The target was the small ribosomal subunit protein uS8 from the Parcubacteria group, or possibly one domain of it. The binding site lay mainly on its β-strands and adjoining loops, and the binder was a helical miniprotein of 74 residues. All structures and binding effects described here were computed, not measured.

Target sequence: MTDPISDLLTRIRNGYRARKPLIVLPHSELKEGILRLLEARRYIGGFEKKGRRIRKFLEVKLHYEDSAPALHGIRRISKPSRRIYLGADDIRPVRQGYGFLIVSTSKGLLSGEEARKGRVGGEVIAEVW

Starting binder sequence: SEEELFIPMLQFVYDAELSKSIKKQLFEYLKKGDFDKALEILEKYVSEDKKEKVEEFKKKYKEIKKKLKKKKNQ

Computed backbone of the complex, before any changes:
């Protein structure tokens, strides 16, 4: 239970593996931020916040191009048991430039490229490809 | 509590092989918190191989209702 970020990432991975068109999950602002980064880079087809009060949820459209998942993999890096922080200069391209990092910074959630360009470091949340 | 039922039921409805009209009714009842109506519709329309999952939802709902009545009586 104790890691809602890992829960989100697992639900996305499992949704793609099961070839679902859509997944749902409990709402949170942090999850929304992660989903915005994924949508901007076309790893998902989009998402919507729905419901009210105690029944708020996120509806996430998964996207497939020529029957292949738009997202090939996603991995949690910084974990509650071991936090991983990098300075801006230490943030490097991942997978030889294929994919991106999600970084939690003082300026909000950014891609690794955005964090390096903005000269801010942060907690390295996840790797996406 | 209720979140442990709501989200799994929502996903179940999205995954189900049910007509668009029936799914729309289910979503509306679930969003309003009317689990009684949602479960009634699911029991009526889901395929035989999915009825075990619907019974799991009914059991969980009964547990949640029990807890709510206990709190209200305090």
């Amino acid at each position: 239970m104790t890691d809602p970020i890992s829960d989100l990432l697992t639900r996305i991975r499992n949704g793609y593996r099961a070839r679902k068109p859509l997944i749902v999950l409990p709402h949170s602002e942090l999850k929304e931020g992660i989903l915005r980064l994924l949508e901007a880079r076309r790893y998902i087809g989009g998402f919507e916040k729905k419901g009210r009060r105690i029944r708020k949820f996120l509806e996430v459209k998964l996207h497939y191009e020529d029957s292949a998942p738009a997202l090939h993999g996603i991995r949690r890096i910084s974990k509650p048991s071991r936090r991983i922080y990098l300075g801006a200069d230490d943030i490097r391209p991942v997978r030889q430039g294929y994919g991106f990092l999600i970084v939690s910074t003082s300026k909000g959630l950014l891609s690794g490229e955005e964090a390096r360009k903005g000269r801010v470091g942060g907690e390295v949340i996840a790797e996406v490809w | 509590s209720e979140e442990e039922l709501f989200i799994p039921m929502l996903q179940f409805v999205y995954d189900a092989e049910l007509s668009k009209s029936i799914k729309k009714q289910l979503f509306e009842y679930l969003k309003k918190g009317d689990f009684d109506k949602a479960l009634e519709i699911l029991e009526k329309y889901v395929s035989e191989d999915k009825k075990e999952k619907v019974e799991e939802f009914k059991k969980k709902y009964k547990e949640i209702k029990k807890k709510l009545k206990k709190k209200k009586n305090q």

Each design was made from, and compared with, the best one so far, termed the parent sequence.

## Design 1: position 27

Valine in place of Phe27, in the binder's second helix, was predicted to strengthen binding and was carried forward. Neither side chain touched the target steadily, so the contacts did not explain the gain.

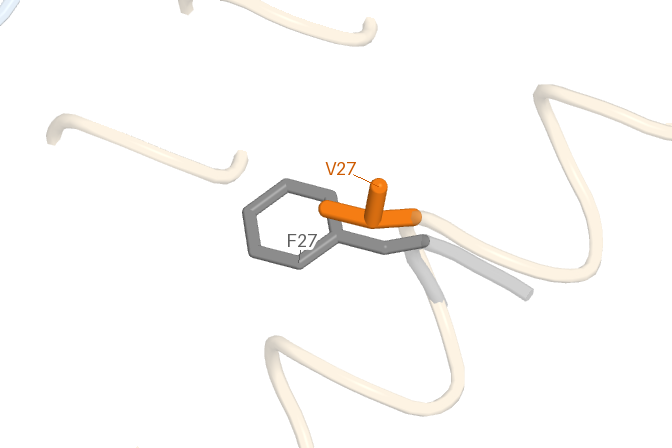
Valine in place of Phe27, with the old side chain gray and the new one orange; target residues, blue in other close-ups, are too distant to appear. Here and below, any dashes link polar atoms that lie close in one sampled model; the text goes by what most predictions agree on, which may be fewer bonds.

## Design 2: position 7

Valine in place of Ile7, in the first helix, ranked worse. Both residues lay against the target's Val24, Leu25 and Pro26, but valine, one carbon smaller, probably filled this nonpolar patch less completely.

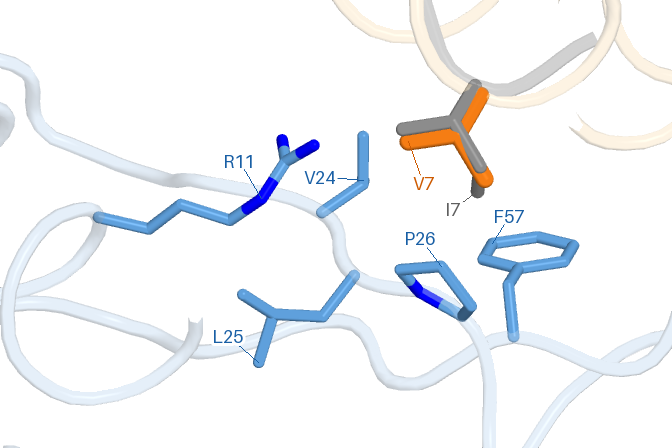
Valine in place of Ile7, beside target Val24, Leu25 and Pro26.

## Design 3: position 15

With serine in place of Asp15, the design was predicted to bind far worse. From the first helix, aspartate had rested against the target's Lys20 and formed a salt bridge with it. The short, neutral serine only grazed that lysine, suggesting that the charge pair mattered.

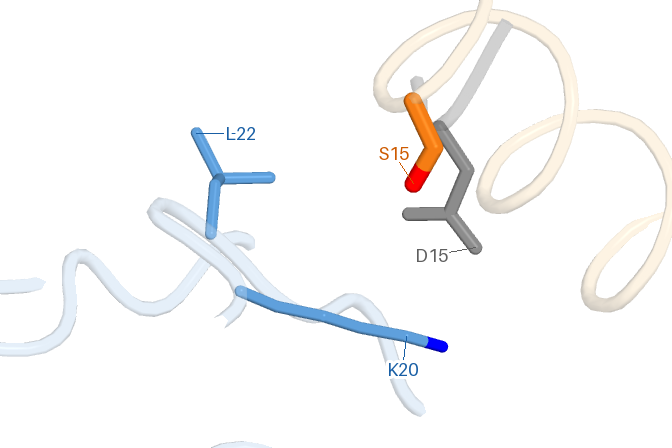
Serine in place of Asp15, with target Lys20 and Leu22.

## Design 4: position 21

Glutamate in place of Ser21 left the ranking about the same, and the parent sequence was retained. This second-helix position made no lasting target contact with either residue.

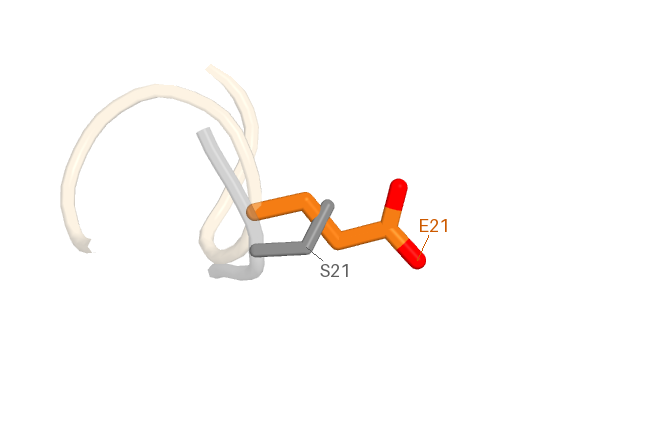
Glutamate in place of Ser21, with no target residue near enough to draw.

## Design 5: position 31

Valine in place of Lys31 ranked better and entered the parent sequence. Lysine had lain on the target's Phe57, whereas valine settled against the loop residues Gly51 and Arg52 and made a backbone hydrogen bond to Arg55.

The binder's Tyr14 and Val27 now reached Phe57, and its Leu10 gained a contact with target Val24 as Ile7 lost one. The compact side chain may have let the second helix sit closer, leaving Phe57 to other partners.

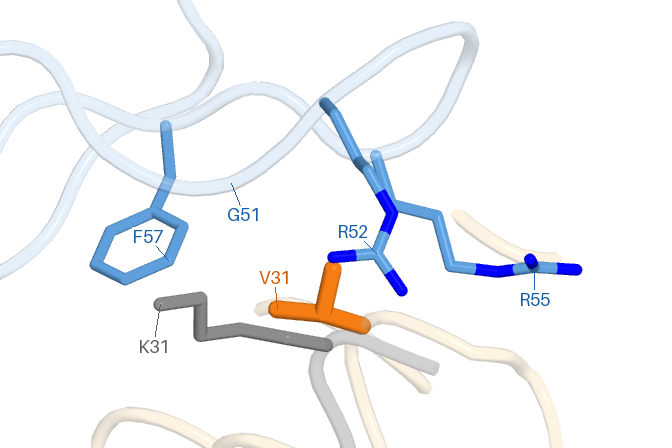
Valine in place of Lys31, among target Gly51, Arg52, Arg55 and Phe57.

## Design 6: position 11

Tyrosine in place of Gln11 was predicted to weaken binding. This first-helix glutamine had hydrogen-bonded to the backbone of the target's Leu22 and Val24 while touching Ile23 and Val24. Tyrosine leaned on target Arg11 and Val24 but made neither bond, a likely cost because an amide can both donate to and accept from a strand edge. Nearby, the binder's Tyr14 and Asp15 also lost some packing.

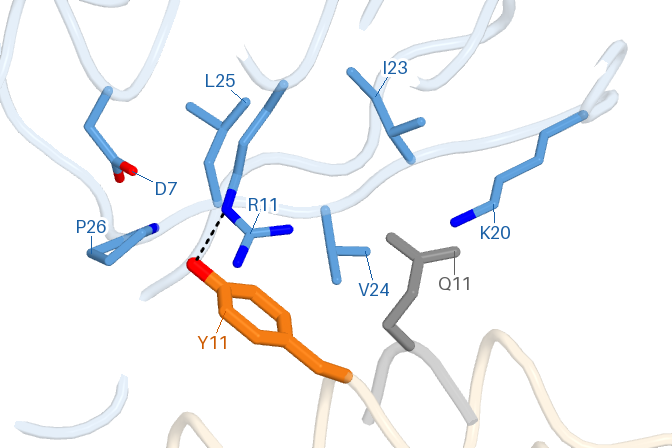
Tyrosine in place of Gln11, near target Arg11, Ile23 and Val24.

## Design 7: position 31

Arginine in place of Val31 ranked far worse. Like the original lysine, it lay on the target's Phe57 instead of the loop, and the binder's Tyr14 and Val27 lost their contacts with that ring. A long, positive side chain seemed ill suited to a site flanked by target Arg52 and Arg55.

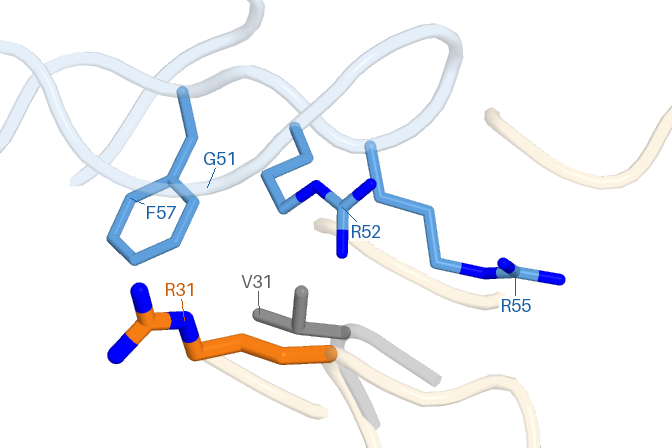
Arginine in place of Val31, with target Gly51, Arg52, Arg55 and Phe57.

## Design 8: positions 14 and 31

Asparagine in place of Tyr14, together with serine in place of Val31, was predicted to weaken binding greatly. The first-helix tyrosine had covered the target's Leu22, Val24, Phe57 and Glu59 and hydrogen-bonded to Glu59. Asparagine kept the Val24 contact and bonded to the Leu22 backbone, a bond that the binder's Gln11 lost. Serine only brushed target Gly51, Arg55 and Phe57. Both changes gave up nonpolar surface, but their effects could not be separated.

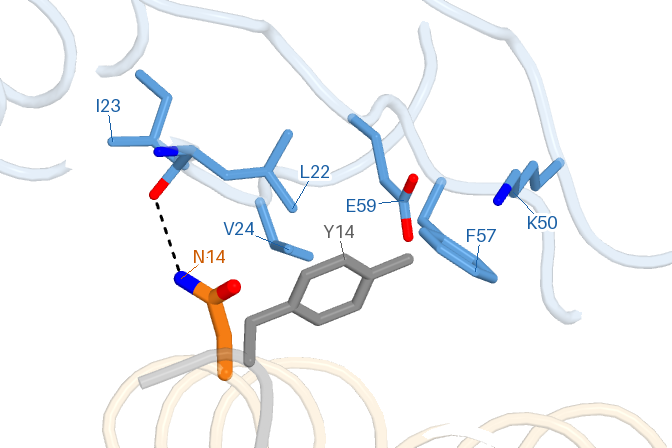
Asparagine in place of Tyr14, facing target Leu22, Val24, Phe57 and Glu59.

## Design 9: positions 6 and 31

A design with methionine in place of Phe6 and glutamate in place of Val31 ranked far worse. Methionine, in the first helix, preserved the contacts with target Arg55 and Phe57. Glutamate touched Gly51 and Phe57 without forming a salt bridge, and the binder's Tyr14 and Val27 again lost Phe57. This echoed the other long side chains at position 31, although methionine may also have contributed.

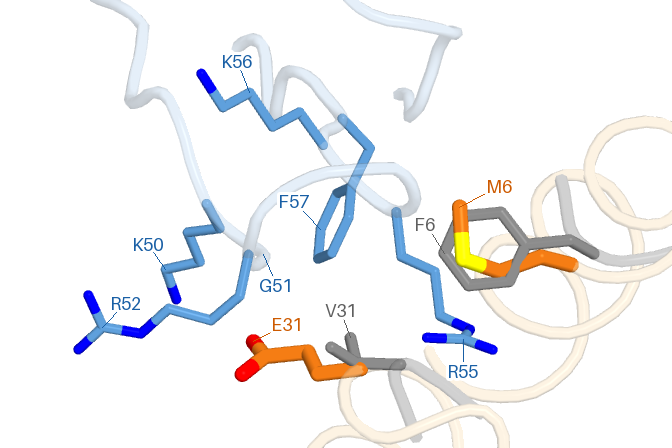
Methionine in place of Phe6 and glutamate in place of Val31, near target Gly51, Arg55 and Phe57.

## Design 10: positions 8 and 32

Asparagine in place of Pro8, combined with glutamate in place of Lys32, was predicted to bind better, and both changes were carried forward. Proline had made no steady contact, while asparagine hydrogen-bonded to the target's Arg11; removing proline may also have steadied the first helix.

In the second helix, Lys32 had offered a backbone hydrogen bond to target Arg55. Glutamate instead lay against Arg52 and formed a salt bridge with it, as the binder's Glu28 now also did. Binder Ile7 regained target Val24, and binder Val31 lost its bond to Arg55. Neither change could be credited alone.

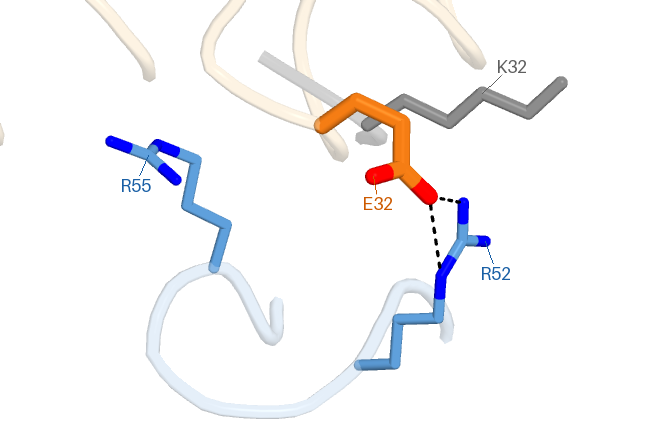
Glutamate in place of Lys32, beside target Arg52 and Arg55.

## Design 11: position 14

Histidine in place of Tyr14 ranked worse. It kept the hydrogen bond to target Glu59 and the contact with Leu22, but no longer packed against Val24, Phe57 or Glu59. Tyrosine's larger ring therefore appeared to matter beyond the hydrogen bond.

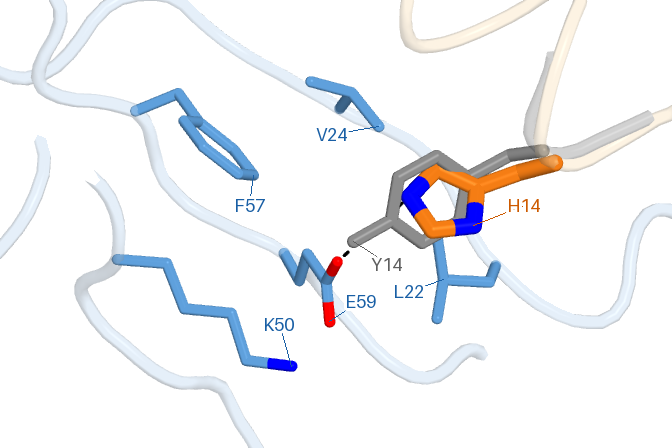
Histidine in place of Tyr14, with target Leu22, Val24, Phe57 and Glu59.

## Design 12: position 10

With lysine in place of Leu10, the design was predicted to bind far worse. Leucine had extended from the first helix onto the target's Val24 and Phe57. With lysine, the binder could not be placed reliably on the target, plausibly because burying a charge on that nonpolar surface was too costly.

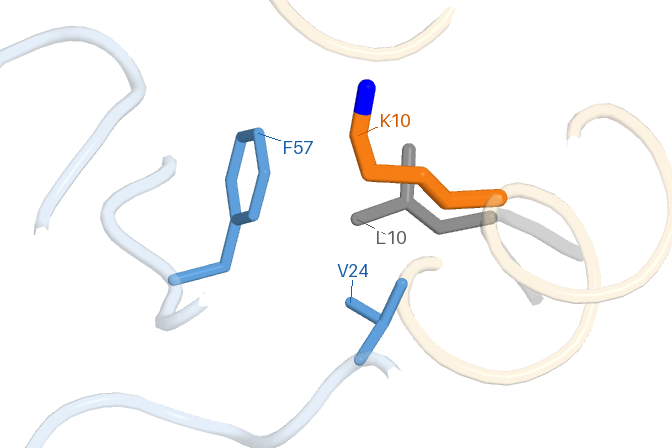
Lysine in place of Leu10, shown with target Val24 and Phe57.

## Design 13: position 7

Threonine in place of Ile7 was predicted to weaken binding. The contacts with target Val24, Leu25 and Pro26 persisted, as they had with valine. Both results pointed to a need for isoleucine's bulk, and threonine also brought a hydroxyl to a hydrophobic patch.

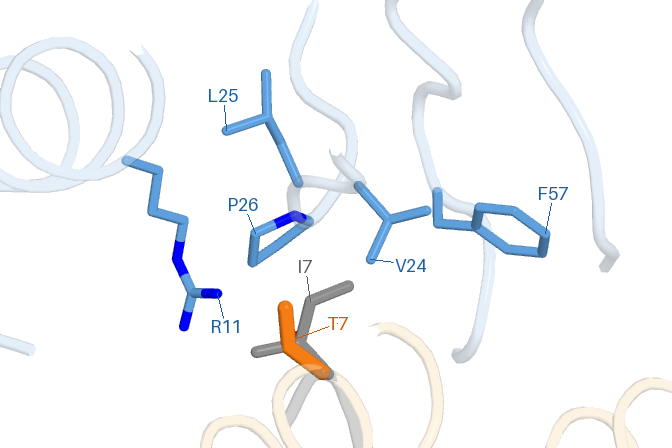
Threonine in place of Ile7, against target Val24, Leu25 and Pro26.

## Design 14: positions 3 and 6

Aspartate in place of Glu3 and asparagine in place of Phe6 together ranked worse. At the start of the first helix, aspartate traded glutamate's contact with target Pro26 for a salt bridge to Arg55. Phenylalanine had covered Arg55 and Phe57, but asparagine scarcely reached Arg55, and the binder's Leu10 lost target Val24. The lost packing probably outweighed the new charge pair, though neither change was isolated.

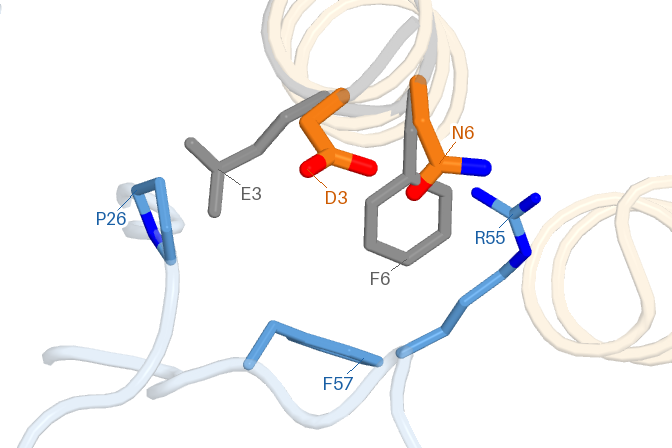
Aspartate in place of Glu3 and asparagine in place of Phe6, with target Pro26, Arg55 and Phe57.

## Design 15: position 32

Glutamine in place of Glu32 made little difference to predicted binding and was not adopted. It lost the salt bridge and packing with target Arg52, only skimming that residue and Arg55. The bridge thus seemed dispensable, perhaps because the binder's Glu28 also paired with Arg52.

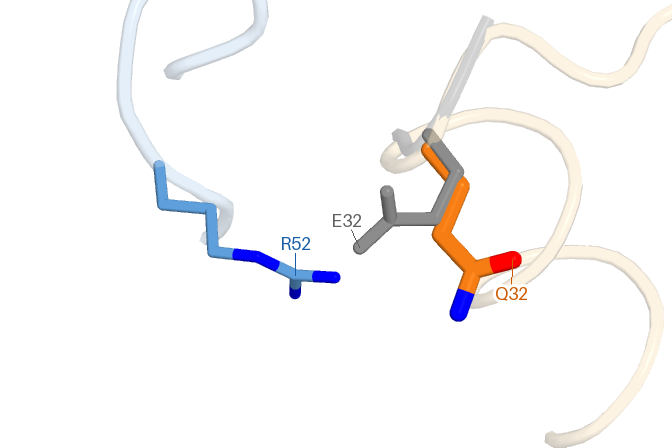
Glutamine in place of Glu32, next to target Arg52.

## Design 16: position 41

Threonine in place of Ile41, in the third helix, ranked about level with the parent sequence, which was kept. Neither residue engaged the target consistently.

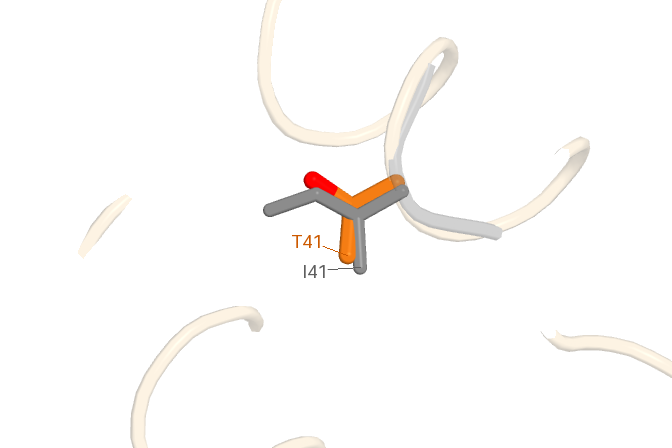
Threonine in place of Ile41, with no target residue close enough to show.

## Design 17: positions 7 and 30

Valine in place of Ile7, paired with tyrosine in place of Leu30, ranked far worse. Valine again kept isoleucine's partners, and the second-helix tyrosine, like leucine, hardly met target Arg55. The binder's Phe35 gained a contact with Arg55, while its Phe6 lost target Phe57. Valine alone had cost less in an earlier parent sequence, so tyrosine may have added to the loss by disturbing neighboring side chains.

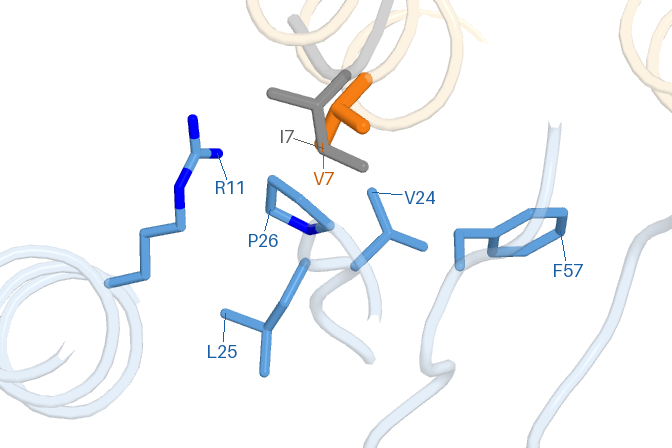
Valine in place of Ile7, near target Val24, Leu25, Pro26 and Phe57.

## The resulting binder

Design 10 was the best overall. Carrying Asn8, Val27, Val31 and Glu32, it ranked far better than the starting binder, and its interface was predicted with confidence.

Final binder sequence: SEEELFINMLQFVYDAELSKSIKKQLVEYLVEGDFDKALEILEKYVSEDKKEKVEEFKKKYKEIKKKLKKKKNQ

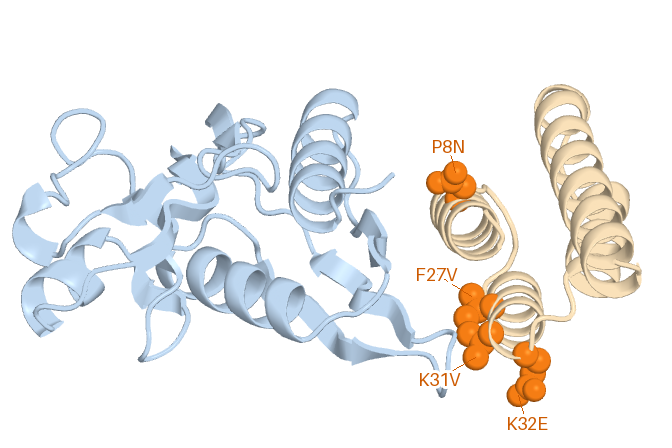
The final complex, with the target pale blue, the binder pale orange and side chains differing from the start as orange spheres.

## What the target asked of a binder

The predictions favored a first helix with substantial hydrophobic side chains: Ile7 on target Val24, Leu25 and Pro26, Leu10 on Val24 and Phe57, Tyr14 spanning Leu22 to Glu59, and probably Phe6 on Arg55 and Phe57. Alongside these, they favored the amide of binder Gln11 for the target's strand backbone and the acid of Asp15 for target Lys20.

In the second helix, compact valines were preferred at position 27 and at position 31, beside the target's Gly51 and Arg52. Binder Asn8 and Glu32 helped as a pair, although a charge at position 32 appeared optional, and positions 21 and 41 tolerated the changes tried. The predictions argued against smaller side chains at binder positions 7 and 14, a charge at 10, a bulky ring at 11, loss of the acid at 15, and long, charged residues at 31.